Designing a minibinder for a DUF4143 domain protein

The target is a DUF4143 domain-containing protein from Acidobacteriota.

Target sequence: MWGAAAGPLGGPILETAVLLQIVKAFVSRGEEPRIYFWRASAGAEVDLVVATGGKLIPIEVKLSSTPRPAMANWIRVFREDLGEKAAPSFVIHPGEVRLPLAPHVVALPFSEL

Starting binder sequence: PEIYKKPGIEIIFDPKKGEYPIAFNASKLSKKQLKKIMDLRSFMAKIRRQGGKMSKSEIKEARDKIEALMALFN

Computed backbone of the complex, before any changes:
């Protein structure tokens, strides 16, 4: 278990760091994606959609280091509404486990951004 | 619904539904712009936790936060 390797960031600090890293990942590939904050979940988590290349990428940010299938619930519903516009989707977390949570939804460690 | 739009950002605020989509271009954000976006998101998360109903003072607070954010864009 890689529990304390990154140290505690606190909720608002973690959300900001994740957003910045997501932005950097797209910009470094030469993209200028449009970001939507569509629904905010309870607590300090970030719910966002990245629009690029004619596709929509739903992304959730969870503070738990242990991903669970229930963390994909919002994304699964949202992907059904998006239909063919839905791109592979992610639940970003501070843990170390990369894990499929649902069809086309992957729990992705923040360190792998 | 109330629409706030400038180059690089758009917010659609519906005080009756407590809905507040915030859309922004990801590139070239200043730290101040990002902080204000996250401040508004945090406020809207509070509104969602209470079921989306907004008091008159909360609606005014939302508008003030939106306007402060919009002032950071051209």
């Amino acid at each position: 278990m890689w529990g304390a390797a990154a140290g505690p960031l606190g909720g608002p600090i973690l959300e900001t760091a994740v957003l910045l890293q997501i932005v950097k990942a797209f910009v470094s590939r030469g993209e200028e994606p449009r970001i939507y904050f569509w629904r905010a979940s309870a607590g300090a988590e970030v719910d966002l959609v990245v629009a690029t290349g004619g596709k929509l990428i739903p992304i959730e940010v969870k503070l738990s280091s242990t991903p669970r299938p229930a963390m994909a619930n919002w994304i699964r519903v949202f992907r059904e509404d998006l239909g063919e516009k839905a791109a592979p989707s992610f639940v970003i977390h501070p843990g170390e486990v990369r894990l499929p949570l649902a069809p086309h939804v992957v729990a992705l460690p923040f360190s792998e951004l | 619904p109330e629409i706030y739009k400038k180059p690089g950002i758009e917010i659609i605020f519906d005080p009756k539904k407590g809905e507040y989509p915030i859309a922004f271009n990801a590139s070239k954000l200043s730290k101040k712009q990002l902080k204000k976006i996250m401040d508004l998101r945090s406020f809207m998360a509070k509104i969602r936790r209470q079921g989306g109903k907004m008091s008159k003072s909360e609606i005014k607070e939302a508008r003030d936060k939106i306007e402060a954010l919009m002032a950071l864009f051209n």

All structures and binding outcomes here are computed predictions, untested by experiment.

1. Q: What does I37K+R41F+R49Q do to the starting binder? A: It is predicted to impair binding. In the parent sequence, Ile37 and Arg41 lie against target Phe37, Arg41 forms a salt bridge with target Glu15, and Arg49 has no stable contact. The mutant cannot be placed reliably, possibly because it gives up both a charge pair and a hydrophobic contact.

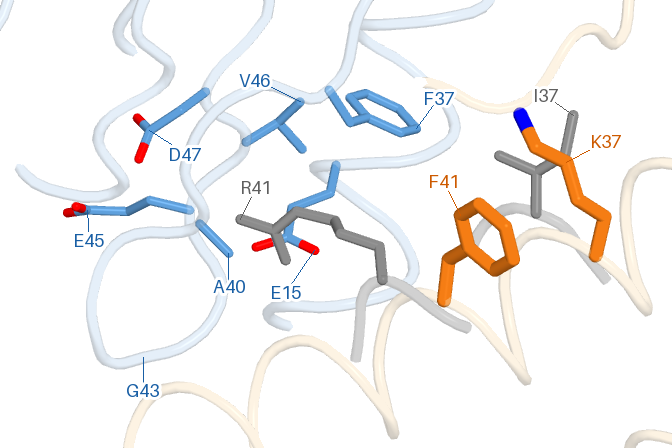
R41F and I37K on the parent's pose near target Glu15 and Phe37, with old side chains gray, new ones orange and target residues blue. In every panel, a dashed line is a polar contact in that particular model; the description keeps to bonds found in a majority of the models.

2. Q: How does L34F+R41K+A45D fare? A: This mutant is predicted to bind more tightly and becomes the parent sequence. Binder Phe34 keeps the contacts with target Leu19 and Leu20, and Lys41 those with target Glu15 and Phe37. The larger ring may cover the leucines better, though no substitution is tested alone. The gain comes although binder Asp45 approaches the similarly charged target Glu15 and binder Phe24 loses target Leu19.

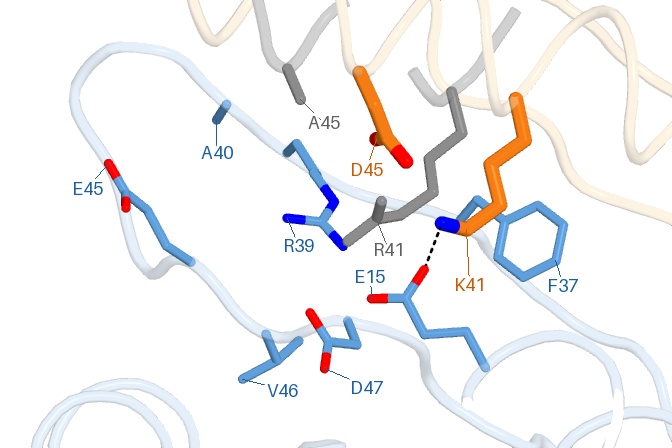
R41K and A45D near target Glu15, Phe37 and Asp47.

3. Q: What follows from E19I+D45E? A: The predicted effect is strongly negative, with no dependable binding position. Binder Glu19 hydrogen-bonds to target Ser41, which an isoleucine side chain cannot do, while binder Glu45 lengthens an acid already near target Glu15. Either could be responsible.

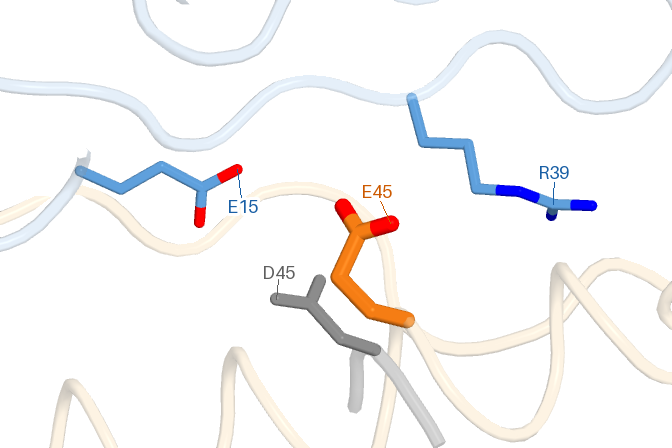
D45E near target Glu15 and Arg39.

4. Q: What about A23K+M38E? A: By the model, this mutant is far less likely to bind, and its placement is uncertain. The parent's Ala23 touches target Tyr36, and its Met38 rests on target Thr16, Leu19 and Phe37. Burying charge against these largely nonpolar surfaces is probably costly.

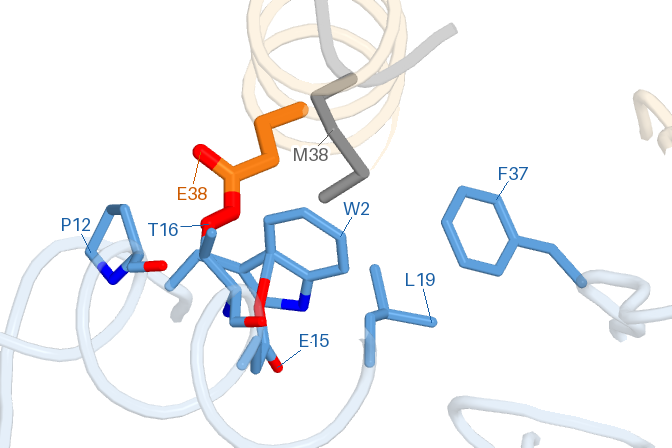
M38E near target Thr16, Leu19 and Phe37.

5. Q: How does A23Q+S27H+I37V compare? A: It is predicted to destabilize the complex greatly. The parent's Ala23 and Ser27 meet target Tyr36 and Glu32 respectively, while its Ile37 only grazes target Phe37. Without a trustworthy mutant structure, these contacts do not identify the cause.

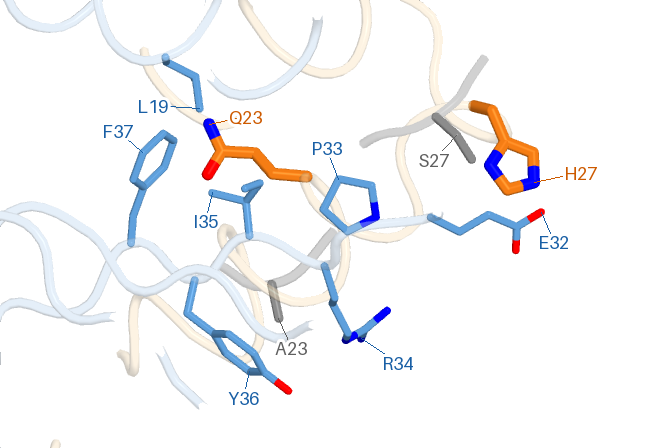
S27H and A23Q on the parent's pose near target Glu32 and Tyr36.

6. Q: What does N25D do alone? A: It is predicted to improve binding and is carried forward. Binder Asn25 hydrogen-bonds to target Arg34, and Asp25 turns this into a salt bridge. Adding a complementary charge with almost no change in shape likely explains the gain.

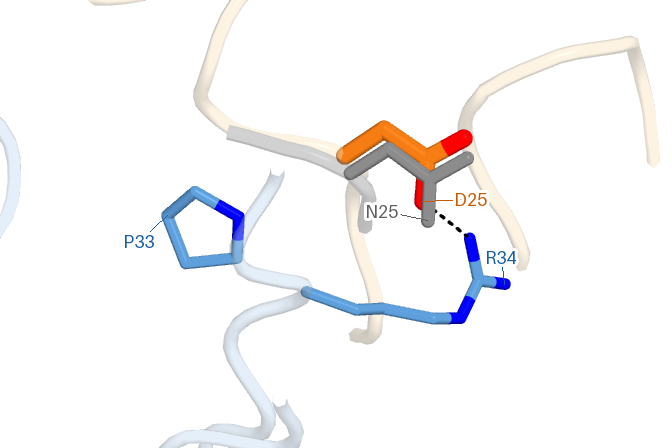
N25D beside target Pro33 and Arg34.

7. Q: And E19S? A: The mutant is predicted to bind more weakly. Binder Glu19 hydrogen-bonds to target Ser41, including its backbone, whereas serine makes no lasting contact and is presumably too short. Elsewhere, binder Ile37 gains contact with target Phe37, and binder Met38 loses target Leu19.

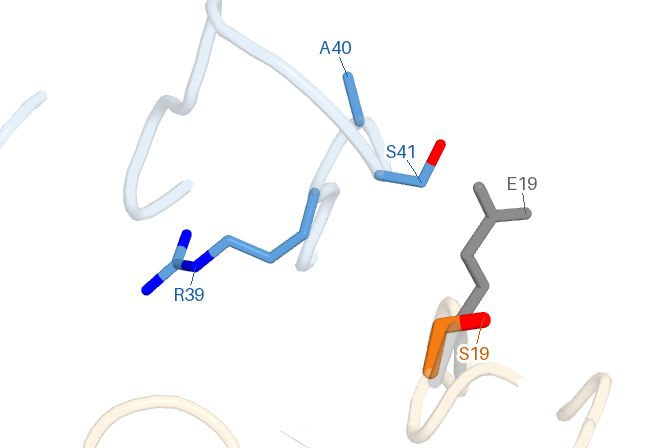
E19S near target Ala40 and Ser41.

8. Q: What happens with A26M? A: Predicted binding is severely impaired, and no reliable arrangement emerges. Binder Ala26 nestles against target Val23 and Ile35 while its backbone hydrogen-bonds to that of target Pro33. Methionine probably needs more room than this close approach allows.

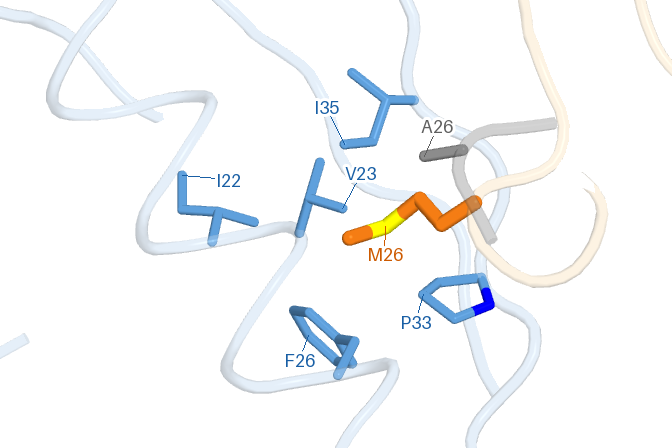
A26M near target Val23, Pro33 and Ile35.

9. Q: What is the effect of F24E+F34H? A: The predicted effect is large and negative. The parent's Phe24 contacts target Ile35 and Phe37, and its Phe34 covers target Thr16, Leu19 and Leu20. The mutant has no convincing fit, plausibly because two hydrophobic anchors become polar at once.

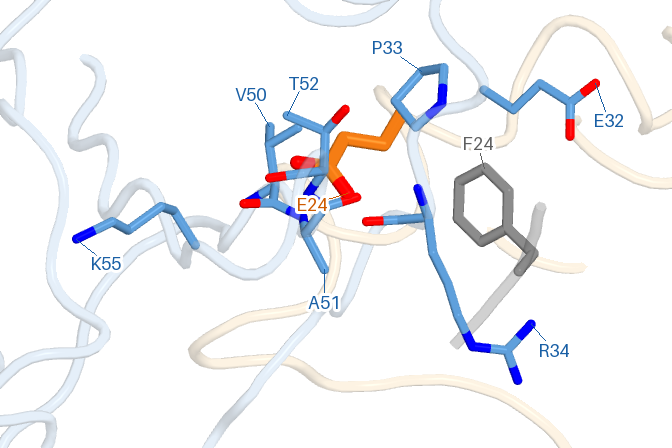
F24E on the parent's pose, with target Pro33, Arg34 and Val50.

10. Q: How does F24V+A26M+R48Q turn out? A: Much weaker binding is predicted, with no settled placement. Valine shrinks the binder's side chain at target Ile35 and Phe37, and glutamine removes a positive charge near target Arg39. A26M is already damaging alone and could account for the result.

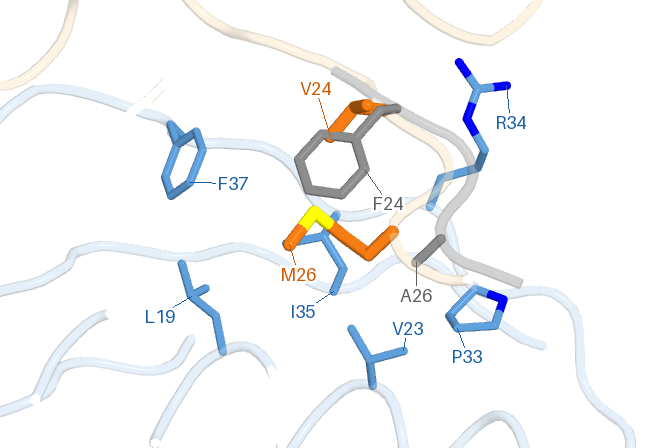
A26M and F24V near target Val23, Ile35 and Phe37.

11. Q: What does F24L do by itself? A: It makes binding far less likely, by the model. Binder Phe24 pairs its backbone with target Ile35 and lies against Ile35 and Phe37. Leucine is also hydrophobic, yet gives no credible complex, suggesting that the ring's size or flat shape matters.

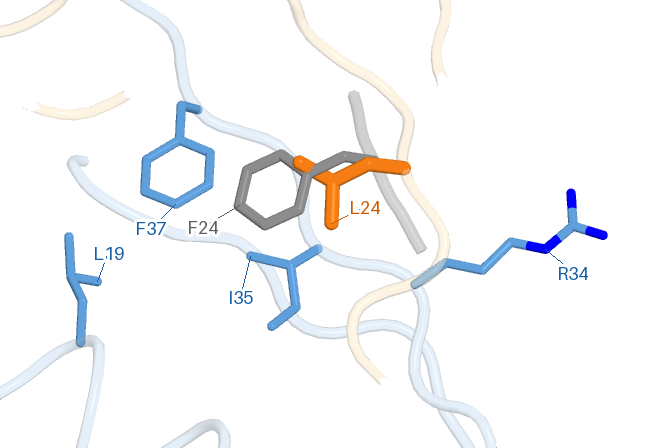
F24L near target Leu19, Ile35 and Phe37.

12. Q: What about F24Y? A: The complex is predicted to be strongly destabilized, and its geometry is uncertain. Tyrosine retains the ring that meets target Ile35 and Phe37 but adds a hydroxyl, which may find neither space nor a hydrogen-bond partner there.

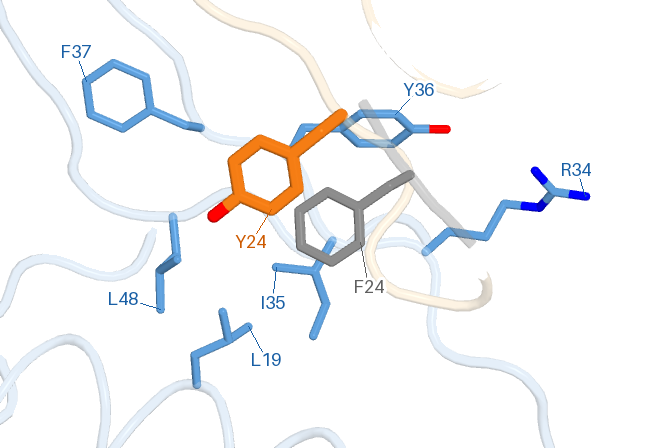
F24Y near target Ile35, Phe37 and Leu48.

13. Q: How does E10R+D45E fare? A: It is predicted to bind far more weakly and cannot be positioned with confidence. Binder Glu10 brushes target Arg34, which could repel an arginine. D45E also appears in mutant 3, making it suspect, but neither mutant isolates it.

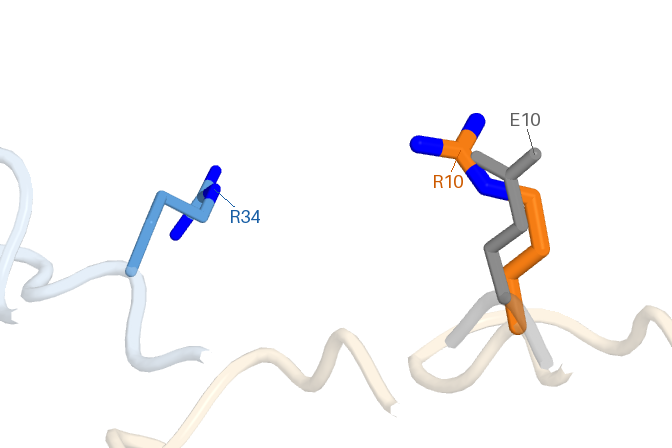
E10R beside target Arg34.

14. Q: What comes of A23K+F34L+K41E? A: The predicted effect is sharply negative, leaving the binding mode unresolved. Reversing the charge of binder Lys41 would replace its salt bridge to target Glu15 with repulsion. A lysine against target Tyr36 and less bulk over target Leu19 and Leu20 may also contribute.

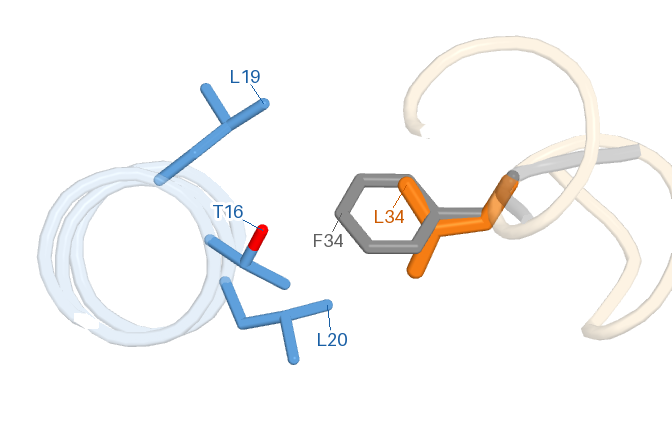
F34L on the parent's pose near target Thr16, Leu19 and Leu20.

15. Q: And F24D? A: It is predicted to impair binding greatly, with no reliable structure for the complex. A short, charged side chain seems a poor replacement for the binder's ring against target Ile35 and Phe37, consistent with a need for both its shape and its nonpolar surface.

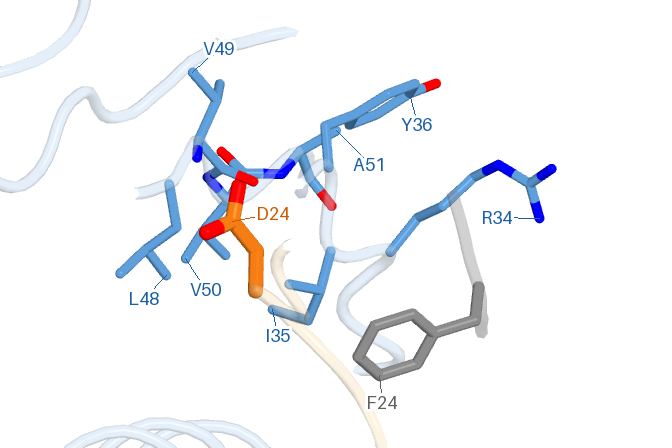
F24D on the parent's pose, with target Arg34, Ile35 and Tyr36.

16. Q: What does S27F+D45P change? A: The mutant is less likely to bind, by the model. Binder Phe27 touches target Glu32 as serine does, Pro45 removes the acid near target Glu15, and binder Ile37 gains contact with target Phe37. These contacts do not explain the loss, though proline may disturb the binder's helix.

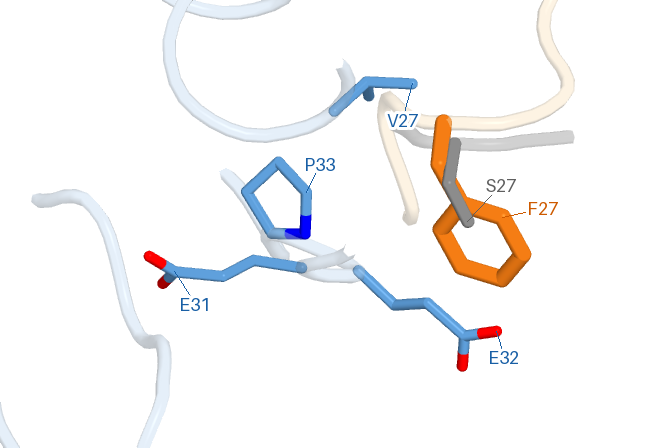
S27F near target Val27, Glu31 and Glu32.

17. Q: How does A26W+F34Y+R48D compare? A: It is predicted to destabilize the complex severely, and no clear fit is found. Tryptophan probably crowds target Val23 and Ile35, as methionine seems to. The effects of a hydroxyl near the target's leucines and an acid near its Arg39 cannot be separated from this.

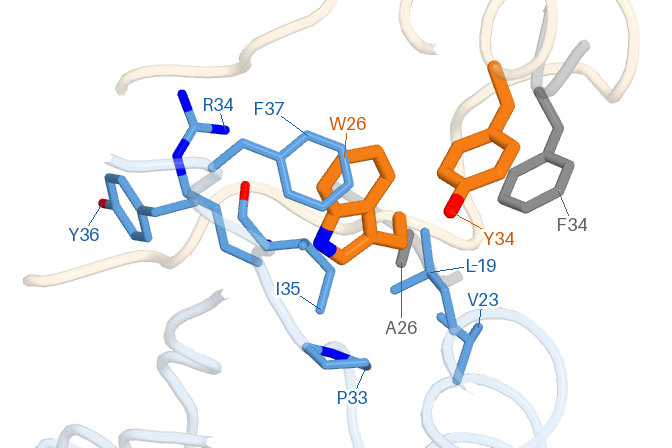
A26W and F34Y on the parent's pose near target Leu19, Val23 and Ile35.

18. Q: What happens with Y20W+A23S? A: The mutant is predicted to bind much more tightly, and both substitutions are kept. Where binder Tyr20 only skims target Phe37, Trp20 rests on target Trp38. Binder Ser23 retains the contact with target Tyr36 and adds a hydrogen bond to target Arg34. Binder Ile22 and Lys41 also reach Trp38 as binder Pro21 leaves it, and Lys41 gains a salt bridge to target Asp47. Either substitution, or both, may drive the gain.

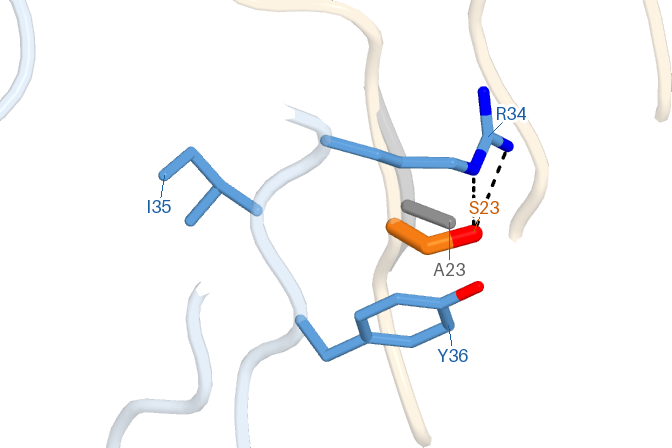
A23S near target Arg34, Ile35 and Tyr36.

The best design is mutant 18, which carries Y20W+A23S+N25D+L34F+R41K+A45D. It has a confidently modelled interface and is predicted to bind far more tightly than the starting binder.

Final sequence: PEIYKKPGIEIIFDPKKGEWPISFDASKLSKKQFKKIMDLKSFMDKIRRQGGKMSKSEIKEARDKIEALMALFN

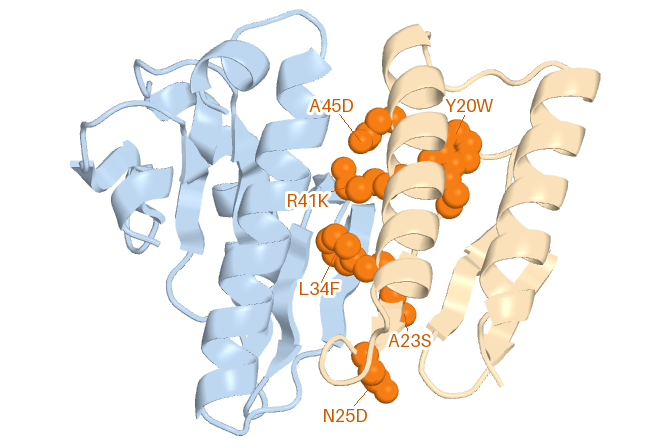
The final complex, with the target pale blue, the binder pale orange and side chains that differ from the start as orange spheres.

The predictions favor a binder that pairs a strand with the target's, with backbone hydrogen bonds from binder Ile22, Phe24 and the adjoining loop's Ala26 to target Phe37, Ile35 and Pro33. Along this stretch they favor phenylalanine at 24, a small side chain at 26, and aspartate at 25 facing target Arg34. Serine at 23 and tryptophan at 20, supported as a pair, add a hydrogen bond to that arginine and aromatic contact with target Trp38.

On the binder's helix, the favored pattern is hydrophobic Phe34 and Met38 over the patch around target Leu19, with a positive residue at 41 between target Glu15 and Asp47. In the final model, binder Met44, Asp45 and Arg48 also engage target Trp38, and Arg48 pairs with target Glu45, although Asp45 remains close to target acids.

The predictions argue most directly against replacing binder Phe24, even with leucine or tyrosine, putting bulk at 26, or shortening Glu19 to serine. Evidence from combined substitutions also cautions against acids at binder positions 38 and 41, long polar side chains at 23, polar rings at 34, and glutamate or proline at 45.